# Mutating a minibinder against a bacterial putative pre-16S rRNA nuclease

The surface this binder covers on its target, a bacterial putative pre-16S rRNA nuclease, centers on two strands and the loop between them. Hydrophobic side chains lie along this stretch, with aspartates in the loop and arginines on nearby helices. The binder, a 65-residue miniprotein, meets it mostly with residues from its own four strands.

Target sequence: MRVLGIDYGSERIGLAVSDPDGVFALPAGHLERTHRAADLTALRDWASGREIERIVIGLPLHMDGRPGREAEAVLSFAEELRALTSLPIDTVDERWTSQQAERDLRTVQPKRSRKRARSAKGQLDAAAATLILRTWLERRNS

Starting binder sequence: SSFEIEINRILSHDPAKGTASLEVDAFLRDKDGVWRWWRMRFDLERDPITGAYFVVRSIPLKRLQ

Computed backbone of the complex, before any changes:
Amino acid sequence: MRVLGIDYGSERIGLAVSDPDGVFALPAGHLERTHRAADLTALRDWASGREIERIVIGLPLHMDGRPGREAEAVLSFAEELRALTSLPIDTVDERWTSQQAERDLRTVQPKRSRKRARSAKGQLDAAAATLILRTWLERRNS
Amino acid sequence: SSFEIEINRILSHDPAKGTASLEVDAFLRDKDGVWRWWRMRFDLERDPITGAYFVVRSIPLKRLQ
Repeated sequence: MRVLGIDYGSERIGLAVSDPDGVFALPAGHLERTHRAADLTALRDWASGREIERIVIGLPLHMDGRPGREAEAVLSFAEELRALTSLPIDTVDERWTSQQAERDLRTVQPKRSRKRARSAKGQLDAAAATLILRTWLERRNS
Repeated sequence: SSFEIEINRILSHDPAKGTASLEVDAFLRDKDGVWRWWRMRFDLERDPITGAYFVVRSIPLKRLQ
């Protein structure tokens, strides 16, 4: 199953894509946000050209599990995207994800280990989307 | 123009070694500044601390356009 992972950021939308079997996630670039209707159309067009069967979006909940302003914006965007694409859309709760654990481990790693963690230049949005998609795939495959 | 990728299939996956290879089609900027589609092999290794797979080697197989 080809799955599109999305990091819905304030200025850019990070993208990640899975292989057809839904085992691996790779960064797939980003889209510049302009305004809502254009962003939705760009994502629809991106997905339709690539046989995407499901979309997953990171959901930045507060630690108590309630959506704040950012999470509400994501949920609203996801509902419109679902209506536009007719694709199933899932959210990934970012409070307890591998993304948080990975950030924590990076802050305490020795300098020699930073070499592996810093191989990708200037691709923070696509890296975030990759973590979101990987988290979803790991839960599904476990 | 910007980077694009499609993952075509898994060529190999060894979870015990933490290695994998993927066949991909990628839209990349060549040395001449021209954007082209390439069929490539991406070799991946798992970071033992995070469990995430990273591309450690990219091998061009065929120019598609």

All structures here are computer models, and every effect on binding is predicted by scoring their interfaces rather than measured.

At the start, the binder's first strand runs along the target, with Ile7 making a backbone hydrogen bond to target Arg2 and resting against Val17, Ser18, Asp19 and Leu26. Binder Ile10, His13, Ala20, Leu22, Leu44 and Tyr53 gather around target Phe24. Each candidate is made from the working design, the best sequence so far, and compared with it.

## Leu44Lys

With Leu44Lys, predicted affinity decreases sharply. Leucine at this position in the binder's third strand lies against target Phe24, whereas the lysine candidate yields no reliable model of the complex. A likely explanation is that a charged amino group is costly to bury among the side chains surrounding an aromatic ring. Leu44 stays.

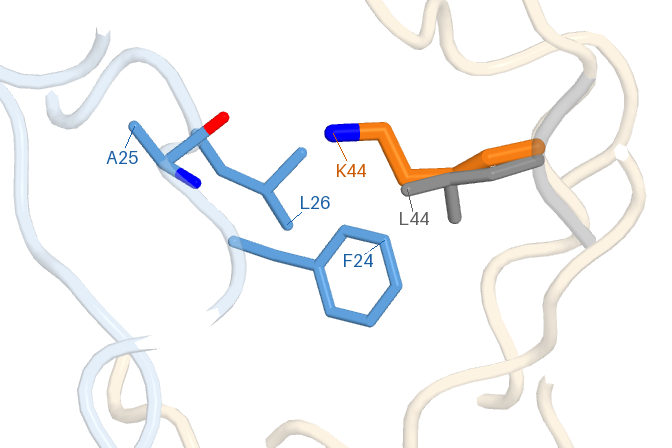
Leu44Lys, laid onto the earlier design's pose near target Phe24, Ala25 and Leu26, with the old side chain gray, the new one orange and target residues blue. Here and below, any dashes link polar atoms that lie close in one sampled model; the text follows the consensus of the predictions, so the two can differ.

## Ala52Gln

Ala52Gln leaves predicted binding essentially unchanged. Both side chains touch target Arg134 from the binder's fourth strand, and in the candidate the neighboring Tyr53 gains a backbone hydrogen bond to that arginine. An extra hydrogen bond need not bring a net gain, perhaps because it replaces bonds to water. The working design keeps alanine.

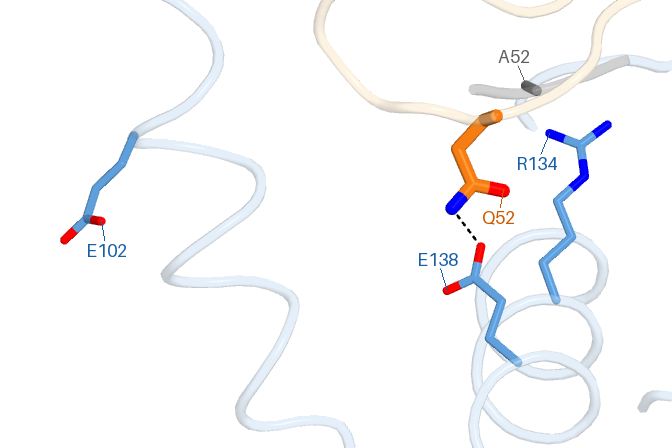
Ala52Gln with target Glu102, Arg134 and Glu138.

## Phe54Arg

Phe54Arg comes out ahead in the prediction. Neither residue at this fourth-strand position makes a consistent contact with the target, so the contacts do not explain the gain. Arginine is generally more comfortable in water than phenylalanine and could also alter longer-range electrostatics, but both ideas are conjecture. Arg54 enters the working design.

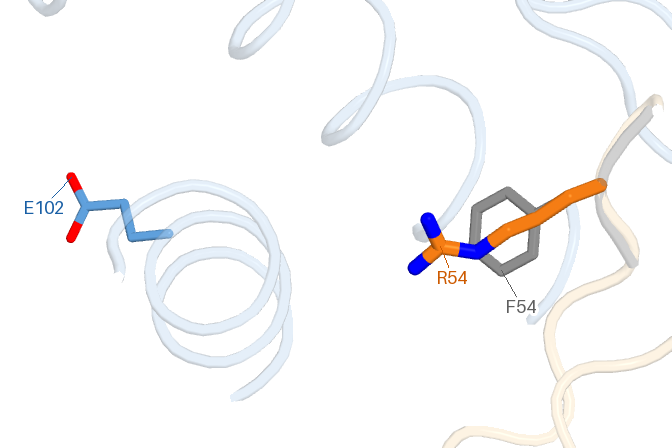
Phe54Arg with target Glu102.

## Ala20Asp

Predicted binding is much weaker with Ala20Asp. The alanine's methyl group, on the binder's second strand, sits against target Phe24; with aspartate, no dependable bound arrangement emerges. The mutation adds both bulk and a negative charge beside the ring, and either could be responsible. It is discarded.

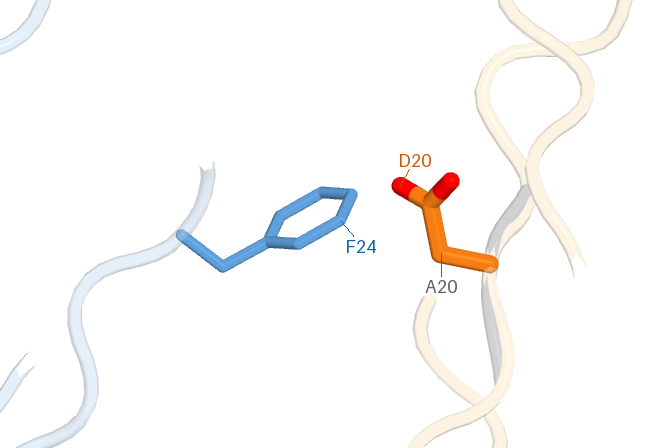
Ala20Asp, laid onto the earlier design's pose beside target Phe24.

## Ile10Ser

The Ile10Ser candidate falls far behind in the prediction. From the binder's first strand, isoleucine reaches Asp19, Val23 and Phe24 in the target loop. Serine only grazes Phe24, and the binder shifts on the target. This small polar side chain probably lacks the hydrocarbon surface needed to seat the strand against the loop, and it is not kept.

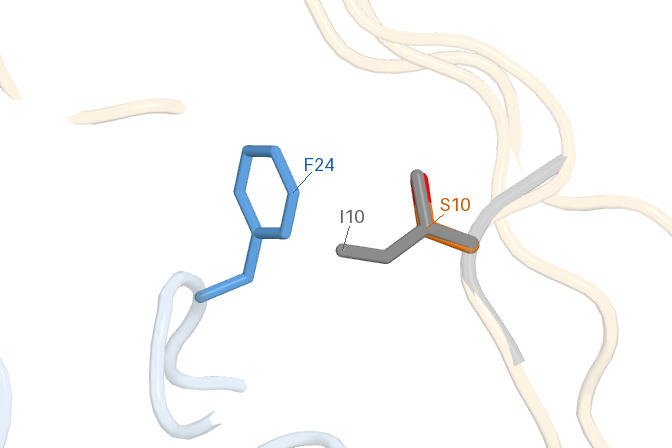
Ile10Ser beside target Phe24, with the old binder laid onto the new pose.

## Ile10Met

Ile10Met also brings a large decrease in predicted affinity. In place of isoleucine's contacts with target Asp19, Val23 and Phe24, there is no trustworthy pose to inspect. Methionine is hydrophobic and similar in volume, but it is unbranched and more flexible, which suggests that shape matters here as well as hydrophobicity. Isoleucine remains.

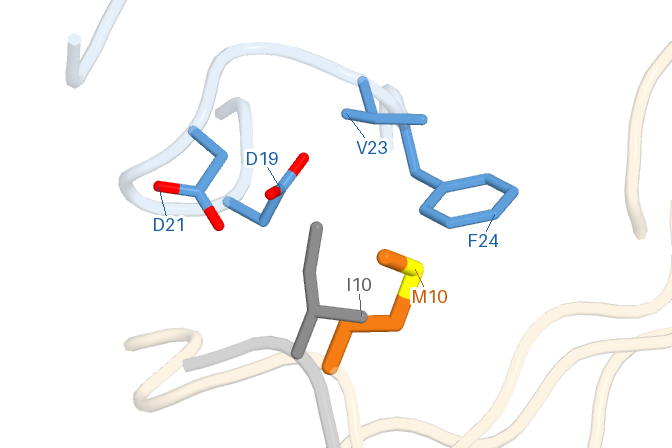
Ile10Met with target Asp19, Asp21, Val23 and Phe24.

## Phe3Lys

For Phe3Lys, predicted binding is weaker. Phenylalanine, in the loop at the binder's N-terminus, rests on target Ala28, while lysine only brushes Ala28 and Gly29. Binder Ser2 picks up a contact with target His30, apparently too little to compensate. A broad ring plausibly covers the small alanine better than a mobile, charged chain does, and Phe3 is retained.

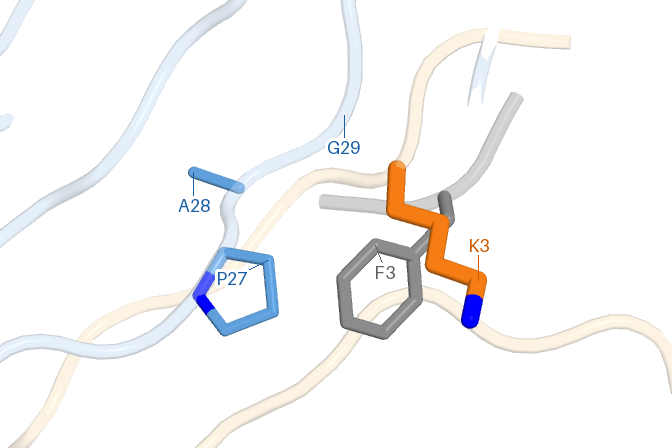
Phe3Lys with target Pro27, Ala28 and Gly29.

## Glu4Arg

Glu4Arg comes out behind in the prediction. The glutamate, in the binder's first strand, forms a salt bridge with Arg50 on a target helix. Arginine removes that pairing and puts a positive charge close to another. Trading attraction for repulsion is the likely cause of the loss, and the working design holds on to Glu4.

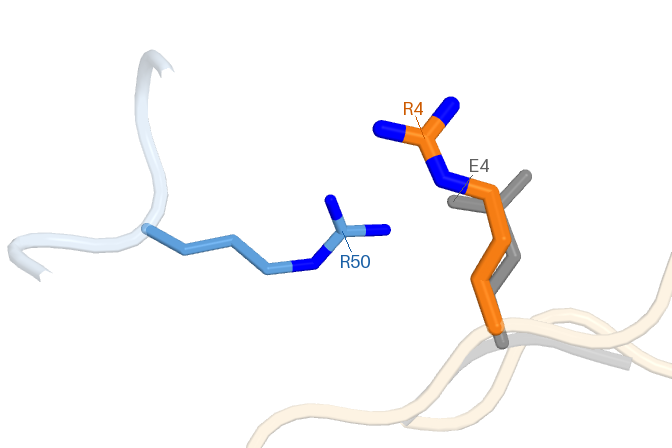
Glu4Arg with target Arg50.

## Arg9Glu

Predicted affinity decreases with Arg9Glu. Old and new side chains alike make only glancing contact with target Pro20 from the binder's first strand, so direct contacts offer no explanation. Since Pro20 lies between target Asp19 and Asp21, one possibility is that a negative charge is less welcome near this acidic loop. Arg9 stays.

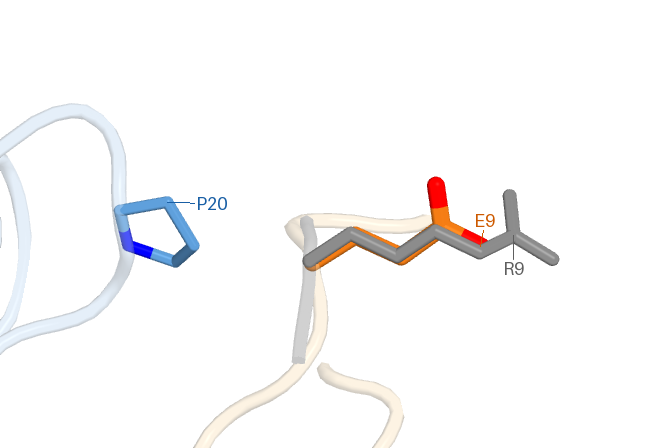
Arg9Glu with target Pro20.

## Ile10Val

Ile10Val makes predicted binding far weaker. Valine keeps isoleucine's branching next to the backbone but is one carbon shorter. It still meets target Asp19 and Phe24, yet no longer reaches Val23. Even this conservative mutation seems to leave the site underfilled, and it is set aside.

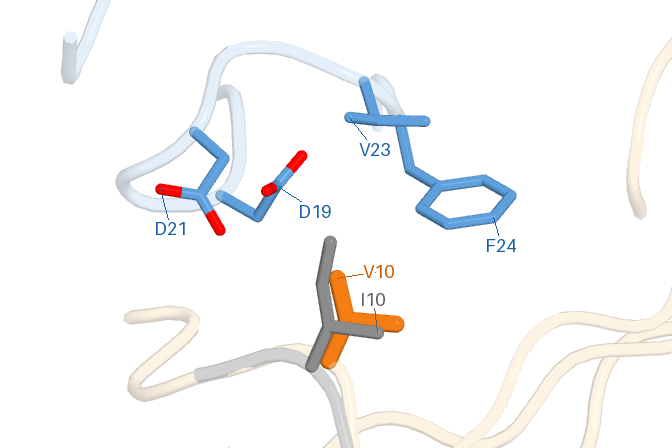
Ile10Val with target Asp19, Asp21, Val23 and Phe24.

## Phe42Tyr

With Phe42Tyr, predicted affinity increases. Both rings lie against target Leu26 from the binder's third strand, and no new contact accounts for the difference. Tyrosine preserves the aromatic surface that suits a leucine partner, and its hydroxyl may be better suited to a partly exposed position, though that is only an inference. Tyr42 joins Arg54 in the working design.

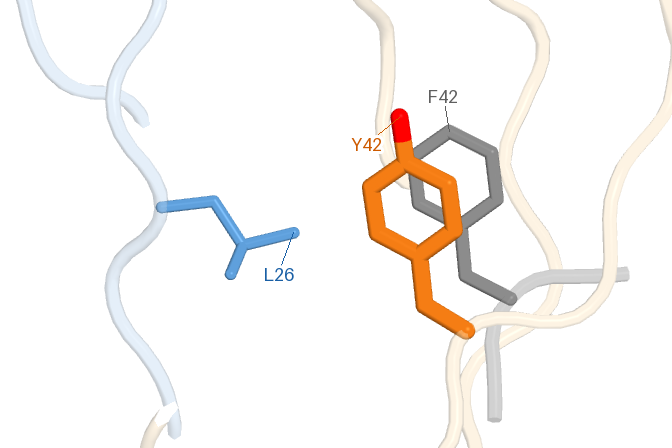
Phe42Tyr with target Leu26.

## Ile10Pro

The prediction puts Ile10Pro well behind, by a large margin. Proline only skims target Asp19 and Asp21, giving up isoleucine's hold on Val23 and Phe24, and binder Leu44 loses its contact with Phe24 too. Proline has a short reach, restricts the backbone and lacks an amide hydrogen, so it may distort the strand as well as fill the site poorly. It is not carried forward.

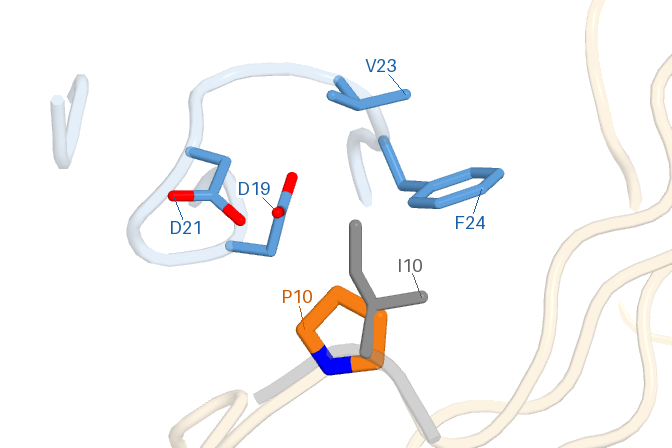
Ile10Pro with target Asp19, Asp21, Val23 and Phe24.

## Ile5Trp

Ile5Trp causes a steep decrease in predicted affinity. Isoleucine at this first-strand position of the binder contacts target Ala28, but the tryptophan candidate cannot be placed on the target with confidence. Its large, rigid double ring may not fit the available space. The working design is unchanged.

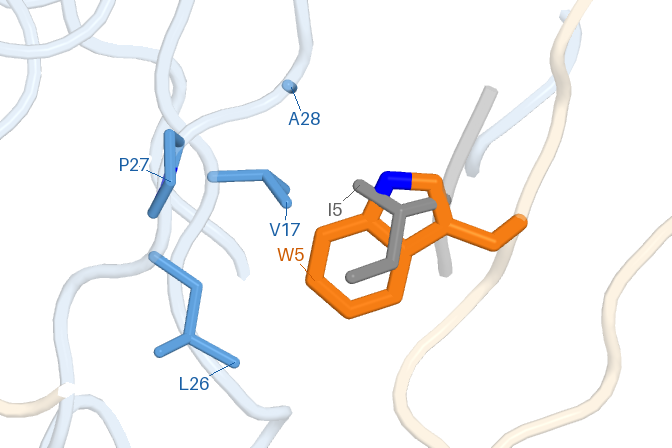
Ile5Trp with target Val17, Leu26, Pro27 and Ala28.

## Ile10Val in the Phe54Arg + Phe42Tyr background

Made in the design that now carries Tyr42, Ile10Val again gives weaker predicted binding, although the deficit is smaller than before. Valine once more touches target Asp19 and Phe24 while missing Val23, so these contacts do not explain the milder penalty. The repeat supports the idea that isoleucine's extra carbon matters, and Ile10 stays.

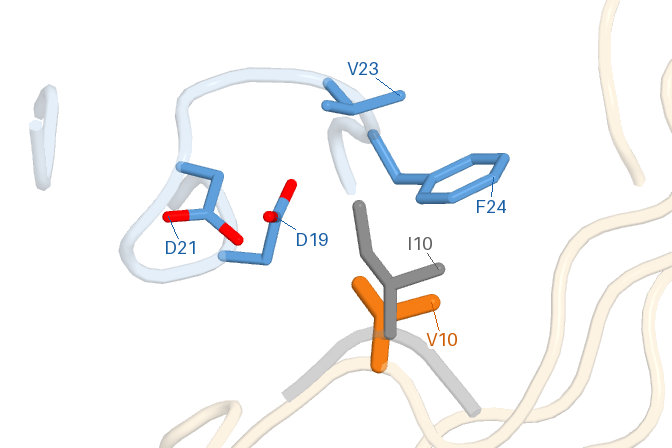
Ile10Val with target Asp19, Asp21, Val23 and Phe24.

## His13Tyr

The His13Tyr candidate comes out about level in the prediction. Histidine, in the binder's first strand, lies against target Phe24; tyrosine keeps that contact and extends to Val23. The position appears to accept either ring, with the wider contact bringing no clear benefit. His13 is kept.

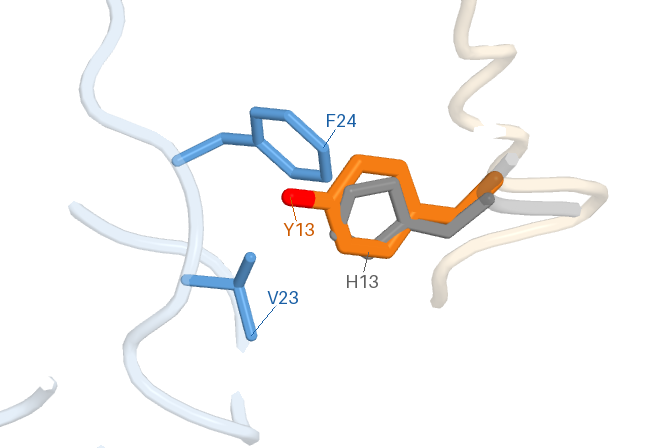
His13Tyr with target Val23 and Phe24.

## Ile5Leu

Predicted binding is stronger with Ile5Leu. Leucine retains isoleucine's contact with target Ala28 and also reaches Leu26, while the adjacent binder residue, Glu6, gains a salt bridge to target Arg50. Leucine has the same volume as isoleucine but branches farther from the backbone, which may improve the fit without the bulk of tryptophan. The added hydrophobic contact and the salt bridge arrive together, so their contributions cannot be separated. Leu5 is adopted.

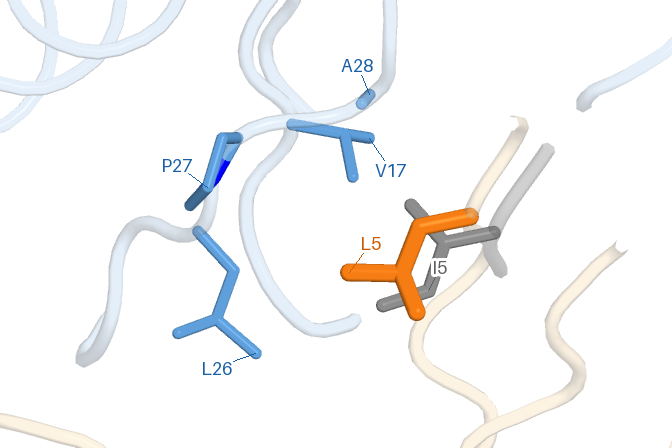
Ile5Leu with target Val17, Leu26, Pro27 and Ala28.

## The resulting design

The best design overall is Ile5Leu + Phe42Tyr + Phe54Arg. Its predicted binding is far stronger than that of the starting design, and its interface is modeled with confidence.

Final binder sequence: SSFELEINRILSHDPAKGTASLEVDAFLRDKDGVWRWWRMRYDLERDPITGAYRVVRSIPLKRLQ

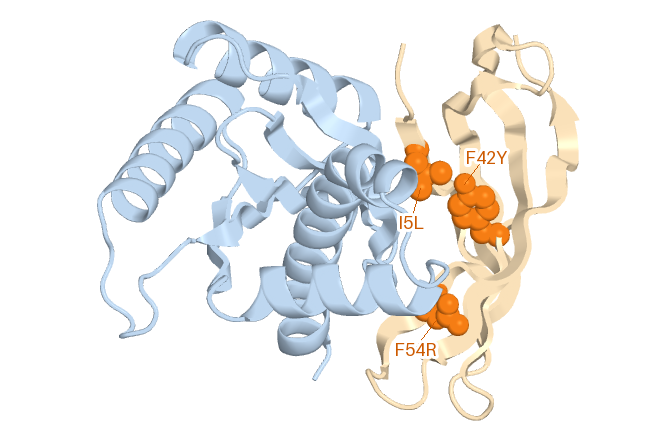
The whole final complex, with the target pale blue, the binder pale orange and the side chains that differ from the start shown as orange spheres.

## What this target wants from a binder

The predictions favor a close, largely nonpolar fit around target Val23 and Phe24. Binder position 10 needs isoleucine, judging by the alternatives tried: serine, valine, proline and methionine all weaken predicted binding. Small Ala20 and hydrophobic Leu44 are preferred to the charged replacements tested beside Phe24, whereas position 13 accepts histidine or tyrosine. Binder Ile7, Leu22 and Tyr53 also carry the interface in the models, but their requirements are untested.

Over target Leu26 and Ala28, the predictions favor leucine at binder position 5, tyrosine at 42 and phenylalanine at 3, and disfavor tryptophan at 5 and lysine at 3. Target Arg50 calls for acidic partners, supplied by binder Glu4 and Glu6. At the margins, arginine is preferred at binder positions 9 and 54 for reasons the contacts leave open, and position 52 takes alanine or glutamine.

The main things to avoid, according to the predictions, are charge pressed against target Phe24, a positive side chain facing target Arg50, and any loss of isoleucine's shape at binder position 10.